Engineer: A valine in one of the target's strands offers this site both a hydrophobic side chain and a backbone open to hydrogen bonding. The target is a Sox C-terminal domain-containing protein from Kytococcus, and the binder is a nanobody.

The target sequence is: MEQTQAPSLDHATILNDALLWSRITQRQFDQLLEQEVGPDAQVGVDLEAGQIQFASDSAEITGDLHLIGSVAPGPQSLLWAWANEMFADAPAARLSHELREFGEAHGVTELTSQEVPLSLDGQEVEAAVISAAHDAGTVAAKVTGTQPYFVSDAGNGTWVVTLISGITLPAPELSSLPALLEEAADSGLLTDHRRALYHLGVDGPWPATWSADGERVRFDDGEGQVEVQLDAQGRIDQIRSDLA

The starting nanobody, numbered sequentially along its chain, is: EVQLVESGGGLVQPGGSLRLSCAASGFTLGFYYMYWVRQAPGKGLEWVSEINGYYGITKYPQSVRGRFTISRDNAKNTLYLQMNSLRPEDTAVYYCAKSRWSFFGSLILDNKDVRGQGTLVTVSS

Backbone model:
Amino acid sequence: MEQTQAPSLDHATILNDALLWSRITQRQFDQLLEQEVGPDAQVGVDLEAGQIQFASDSAEITGDLHLIGSVAPGPQSLLWAWANEMFADAPAARLSHELREFGEAHGVTELTSQEVPLSLDGQEVEAAVISAAHDAGTVAAKVTGTQPYFVSDAGNGTWVVTLISGITLPAPELSSLPALLEEAADSGLLTDHRRALYHLGVDGPWPATWSADGERVRFDDGEGQVEVQLDAQGRIDQIRSDLA
Amino acid sequence: EVQLVESGGGLVQPGGSLRLSCAASGFTLGFYYMYWVRQAPGKGLEWVSEINGYYGITKYPQSVRGRFTISRDNAKNTLYLQMNSLRPEDTAVYYCAKSRWSFFGSLILDNKDVRGQGTLVTVSS
């Protein structure tokens, strides 16, 4: 019998585990902004007050700001807020220290490295910066349990990565889950579909029940259910809905 | 207690130069957008320069671009405006201002912005 070693936790695994819930919360955040502020919302951050605001001429919402880091095209790297001498001791940077502590506890090197070089993977530098900013927001949200994340260009192509608390996202509807699962499966971003579904059950609002063989999972909102069947390779195969 | 104190104004001939200073207290200047506005006699306020608090990115309207330079010294908590090639139409009271915003926000004279008392610049033969 072949001996196997349990996979260690690494940055790519955290991204996989975070993807499904992150896509849901980010969509709910986009919906909140569209509904409450409008499509042309302007955003501002007050670092010492620890606030982020989204505003139009007639409406605004304000949340608690958590500064996570920045991704810059010049050095082609991510700099965590906990490593930035200017901000490391600011109250708004506290969750970035939680990331470092998590990385230390679990051996996740990218979370304990002050500056993380980008992998371009054939992309233009600008695209790699944006992709890395979204990845950092996704990981930070998963590790800290704080969502949504917000990333944006702060000027000259440097992207700032934040998390937001103190706002109320619209509740997601189970009826939206089948399409989200199909999109995620087709994206090529899930490396372990079973793990991603498990973590959706842990992080999301719908209790999940697994079959004894681990090949099916059911998400239930008390009125309806969505069942996911995995194929022999552990990939999402069929999705069945029984929704009210 | 956020305070901003401008200095360095005075009388200068056309084509001359002046450097304005703005001493800030009660907040960390490098965290916020900082900007200069001016008010010519009988006119409204006109934005003349901006510096992004986190990254130091500068912007200028066309009327002063190439002649004015905004800068800061974070160790001294001080903002500067270097004005070169001055013209009579640059005559105004110059104010420095603190935006309420550190990142992202677009900057036009929010009623929550703080400004100082101003320093007079007169450009005349």

How do they meet?

Analyst: The binder's CDR3 runs along target Val43 to Val45, CDR1 covers target Asp46 to Glu48, and CDR2 reaches the loop around target Ala154. All structures and outcomes here are computed predictions, unconfirmed by experiment.

Engineer: What happens with binder Asn52 to Met and Trp101 to Ile?

Analyst: The pair is predicted to weaken binding greatly. Asn52 originally hydrogen bonds to the backbone of target Ala154, and Trp101 lies against target Gly44, Val45 and Gln53. The variant has no reliable placement, and losing either the polar amide or the broad ring could be responsible.

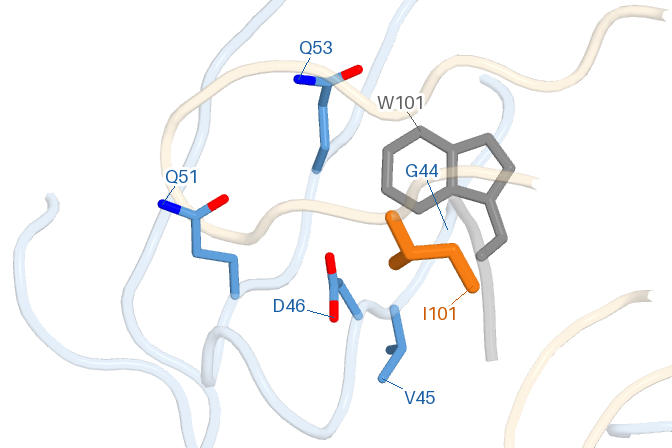
Trp101 to Ile is overlaid on the earlier pose near target Gly44, Val45 and Gln53, with the old side chain gray, the new orange and the target's residues blue. Dashes in these pictures mark polar contacts in a single prediction; a bond that most other predictions lack is treated as absent in the text.

Engineer: And binder Tyr32 to Asn?

Analyst: That is expected to hurt badly. Tyr32 rests against target Asp46 and Glu48, hydrogen bonding to the former and to the latter's backbone. The new contacts are uncertain, but Asn is probably too short to do the same.

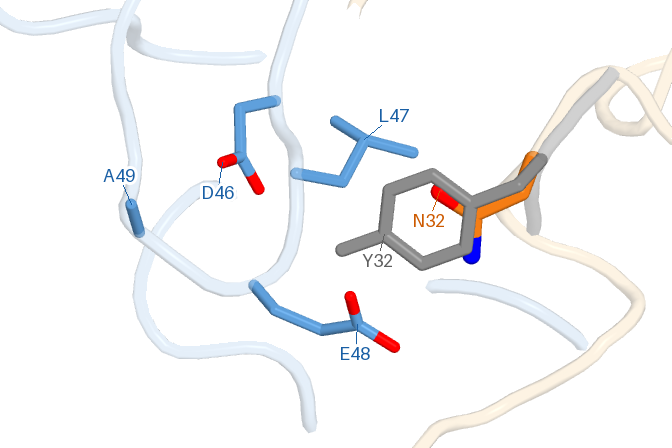
Tyr32 to Asn is shown beside target Asp46 and Glu48.

Engineer: What about binder Tyr55 to Leu, Ile57 to Tyr and Arg100 to Trp?

Analyst: Together they are predicted to impair binding severely. In the starting design, Tyr55 touches target Ala154 and Thr158, Ile57 meets target Gly155 and Asn156, and Arg100 only grazes the target. With no dependable pose afterward, the blame cannot be divided.

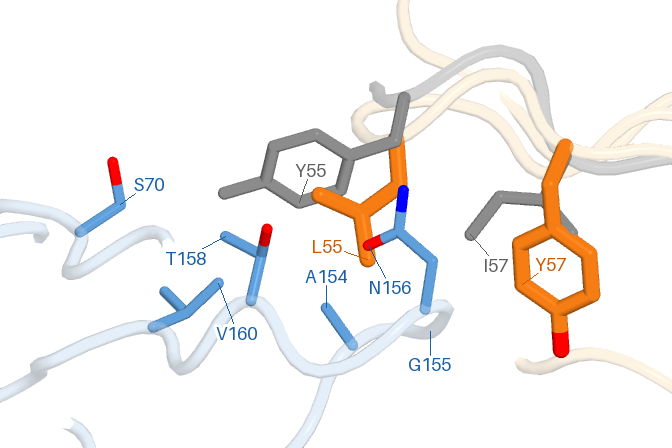
Tyr55 to Leu and Ile57 to Tyr are overlaid on the earlier pose near target Ala154, Asn156 and Thr158.

Engineer: How do binder Thr28 to Tyr, Tyr55 to Asn and Ser102 to Trp fare?

Analyst: They are expected to hurt greatly. Besides the Tyr55 contacts, they put at risk hydrogen bonds from Thr28 to target Glu48 and from Ser102 to the backbone of target Val45 and Leu47. The new arrangement is unclear, though crowding by Trp is one possible cause.

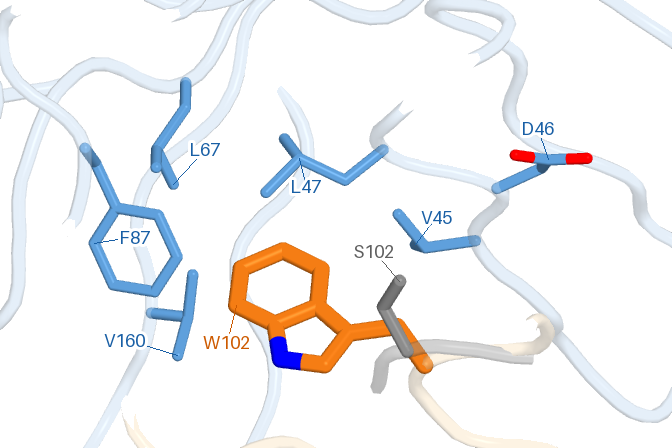
Ser102 to Trp appears among target Val45, Leu47 and Phe87.

Engineer: And binder Ser102 to Tyr alone?

Analyst: It is predicted to weaken binding sharply. The small serine sits close against target Val45 and Leu47, whereas the variant finds no convincing fit. That suggests there is little room for a ring.

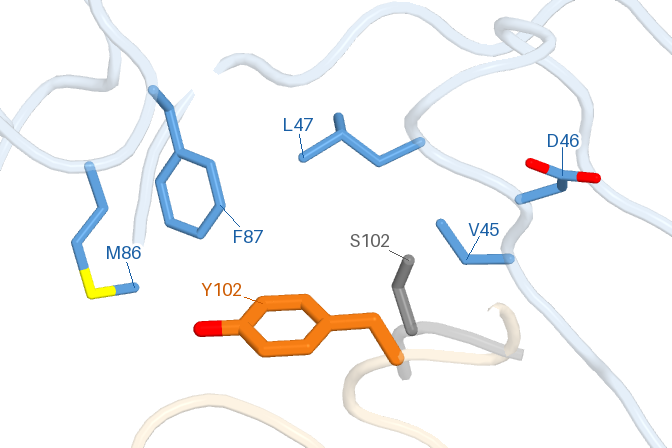
Ser102 to Tyr is drawn with target Val45, Leu47 and Phe87.

Engineer: What does binder Arg100 to Asp do?

Analyst: It is predicted to impair binding heavily. Arg100 only brushes target Val45, Asp46 and Gln53, and the variant's pose is uncertain, so contacts explain little. A negative charge near target Asp46 may be repelled.

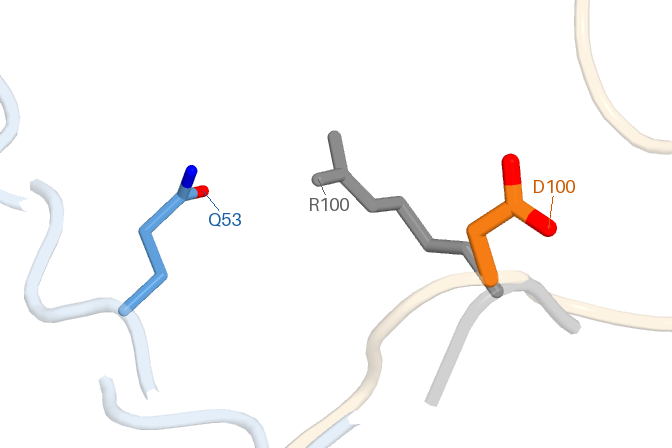
Arg100 to Asp is overlaid on the earlier pose beside target Gln53.

Engineer: And binder Arg100 to Leu?

Analyst: That is expected to hurt, though less than Asp. It too lacks a trustworthy pose, but the ordering fits an electrostatic reading: near target Asp46, positive is preferred to neutral, and neutral to negative.

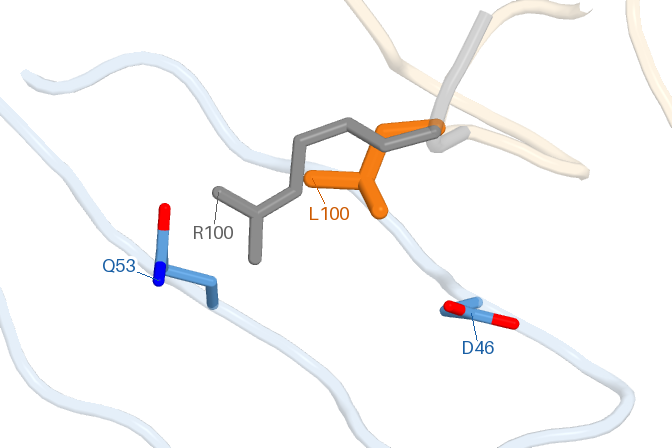
Arg100 to Leu is shown with target Asp46 and Gln53.

Engineer: What of binder Trp101 to Tyr, Ser102 to Gly and Phe104 to Ser?

Analyst: This variant is predicted to weaken binding greatly. Phe104 starts in a largely hydrophobic patch that includes target Val43, Val45, Phe150 and Val160. Serine would probably leave it unfilled, but no clear pose emerges and the other replacements may contribute.

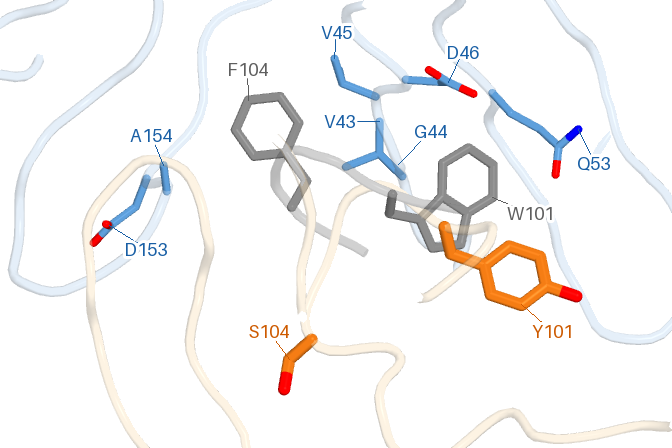
Phe104 to Ser and Trp101 to Tyr are overlaid on the earlier pose near target Val43, Val45 and Gln53.

Engineer: How about binder Phe31 to Tyr?

Analyst: It is predicted to improve binding, and gives the best design so far. The ring still lies against target Leu47, Glu48 and Phe87, now reaches target Ala90, and trades packing against target Met86 for a hydrogen bond to its backbone. The added hydroxyl plausibly explains the gain, even as binder Tyr55 loses contact with target Ala154.

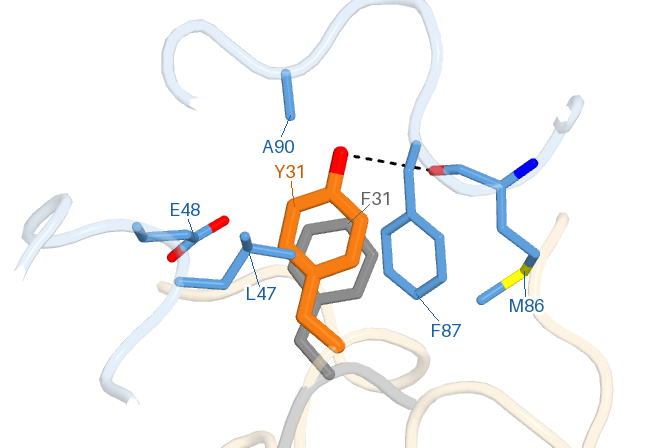
Phe31 to Tyr appears among target Leu47, Glu48, Met86, Phe87 and Ala90.

Engineer: Keeping Tyr31, what about binder Tyr32 to Trp and Phe103 to Met?

Analyst: They are expected to hurt severely. Trp lacks the hydroxyl that Tyr32 can offer near target Asp46, and Met removes the ring lying against target Val45 and Phe87. Either could matter, and the variant's contacts cannot be assigned.

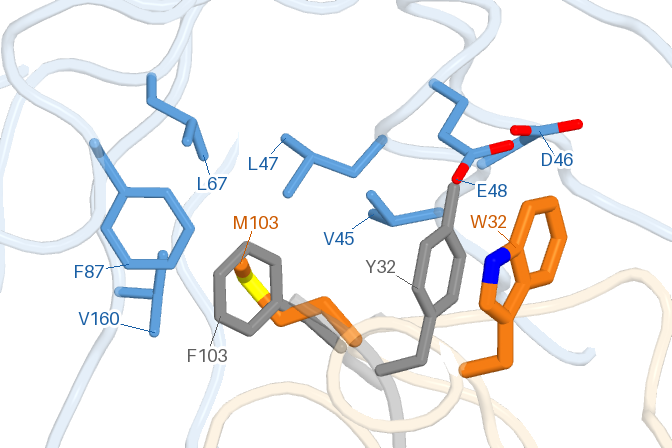
Phe103 to Met and Tyr32 to Trp are drawn with target Val45, Asp46, Glu48 and Phe87.

Engineer: And binder Phe27 to Asp, Tyr31 to Glu and Phe103 to Trp?

Analyst: The combination is predicted to impair binding greatly. Phe27 skims target Glu48 and Tyr31 rests against it, so the new acids might repel that glutamate. Trp might also crowd target Val45, but no reliable pose separates these ideas.

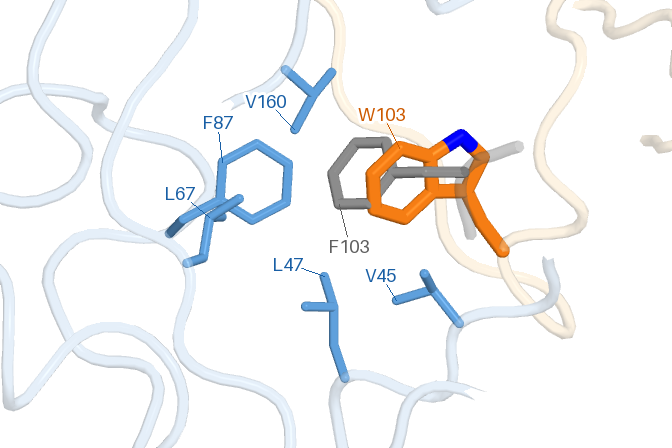
Phe103 to Trp is shown among target Val45, Leu47, Leu67 and Phe87.

Engineer: What does binder Phe104 to Val do?

Analyst: It is predicted to weaken binding sharply. The new placement is uncertain, but valine probably cannot span the patch from target Val43 to Phe150 and Val160 as the ring does. Hydrophobicity alone seems insufficient.

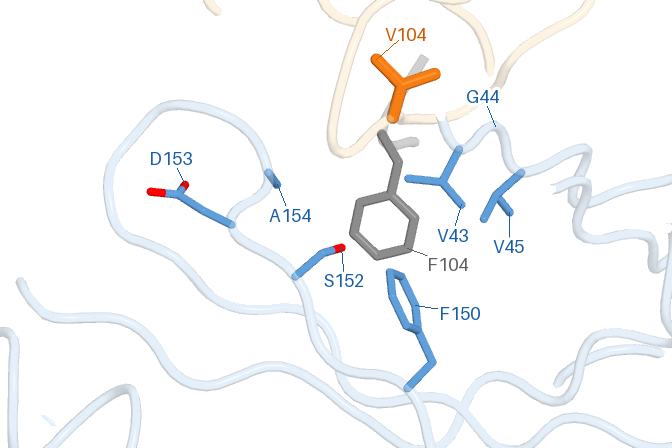
Phe104 to Val appears beside target Val43, Val45 and Phe150.

Engineer: What about binder Tyr55 to Thr, Ser102 to Gly and Lys112 to Ile?

Analyst: Together they are predicted to strengthen binding greatly, and all join the best design so far. Tyr55 hydrogen bonds to target Ser70 and touches target Thr158 and Val160, whereas the smaller Thr sits against target Ala154 and Asn156. Gly102 gives up serine's other contacts but keeps the backbone bond to target Val45. Position 112 makes no steady contact either way.

Elsewhere, binder Arg100 gains a salt bridge to target Asp46 and a hydrogen bond to target Gln51, and binder Tyr54 reaches target Ala154. Binder Phe103 and Gly105 lose their backbone bonds to the strand. Smaller side chains may let the loops resettle, but no single replacement can take the credit.

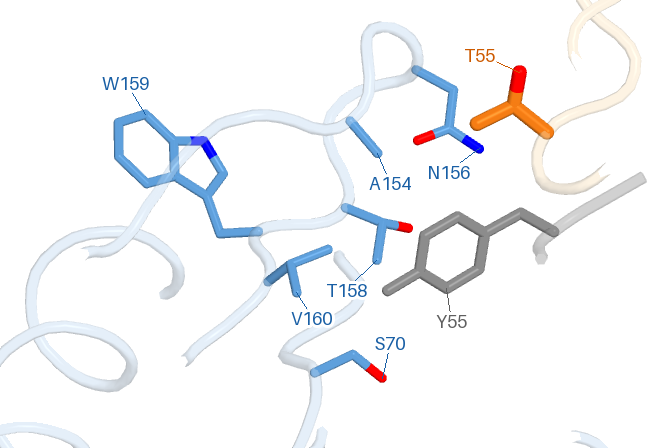
Tyr55 to Thr is drawn with target Ser70, Ala154, Asn156 and Thr158.

Engineer: From there, how do binder Gly26 to Glu, Phe104 to Trp and Ser106 to Asp fare?

Analyst: They are expected to hurt badly. Beforehand, Gly26 lightly touches target Glu48, Phe104 fills its hydrophobic patch, and Ser106 pairs backbones with target Val43. Added negative charge against an acidic target or an oversized ring could be at fault, though the resulting pose is unresolved.

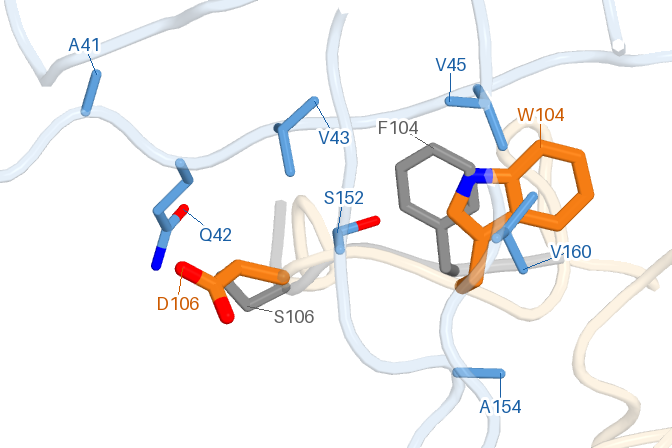
Phe104 to Trp and Ser106 to Asp are shown near target Gln42, Val43 and Val160.

Engineer: And binder Phe104 to Arg with Leu107 to Asn?

Analyst: That pair is predicted to impair binding severely. Leu107 lies along target Gln42, Val43, Gly44 and Ala55, next to the patch under Phe104. The variant cannot be placed reliably, perhaps because charged and polar groups are costly to bury there.

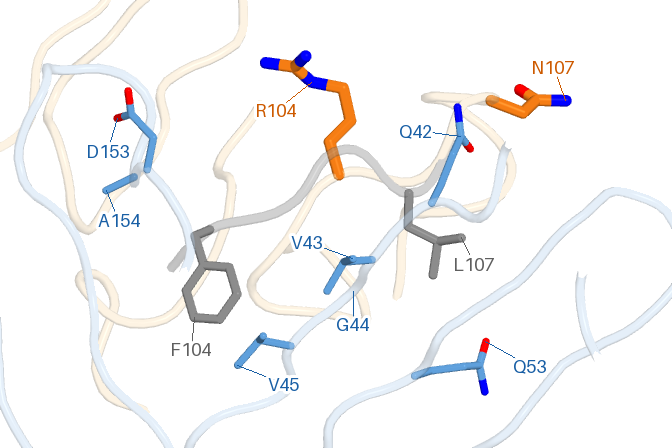
Phe104 to Arg and Leu107 to Asn are overlaid on the earlier pose near target Gln42, Val43 and Val45.

Engineer: What about binder Tyr54 to Leu and Ile108 to Gly?

Analyst: They are expected to help, and both are kept. Leu54 retains tyrosine's contacts with target Met86 and Phe87, which suit a nonpolar side chain, but drops target Ala154. Position 108 has no lasting contact before or after. Backbone bonding to target Val43 shifts from binder Ser106 and Leu107 to Gly105, so glycine may let CDR3 adjust, though neither replacement is isolated.

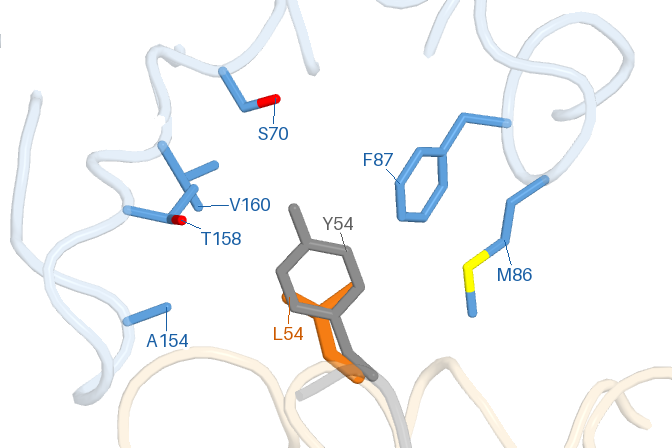
Tyr54 to Leu appears beside target Met86, Phe87 and Ala154.

Engineer: Which design is best overall?

Analyst: This last variant, which is predicted to bind far better than the start. It carries Phe31 to Tyr, Tyr54 to Leu, Tyr55 to Thr, Ser102 to Gly, Ile108 to Gly and Lys112 to Ile.

Its sequence is: EVQLVESGGGLVQPGGSLRLSCAASGFTLGYYYMYWVRQAPGKGLEWVSEINGLTGITKYPQSVRGRFTISRDNAKNTLYLQMNSLRPEDTAVYYCAKSRWGFFGSLGLDNIDVRGQGTLVTVSS

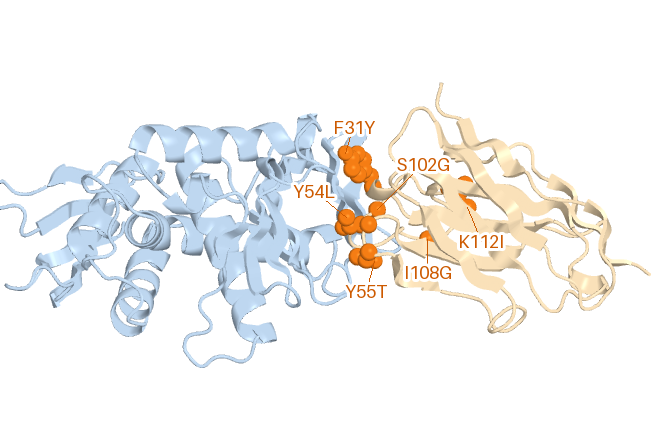
The whole final complex shows the target in pale blue and the binder in pale orange, with side chains that differ from the start as orange spheres.

Engineer: So what does this target want from a binder?

Analyst: The predictions favor a CDR3 that pairs its backbone with target Val43 and Val45, with a small residue at binder position 102, Phe104 in the hydrophobic patch, and a positive Arg100 near target Asp46. In CDR1, they favor Tyr31 and Tyr32, which combine ring packing with hydrogen bonds.

Binder Trp101, Phe103 and Leu107 add nonpolar cover along the strand, while the compact Leu54 and Thr55 meet the target's loops, although evidence for these comes only from combined replacements. The predictions argue against bulk at binder position 102, shortening Tyr32, removing or reversing the charge at 100, and giving up the phenyl ring at 104.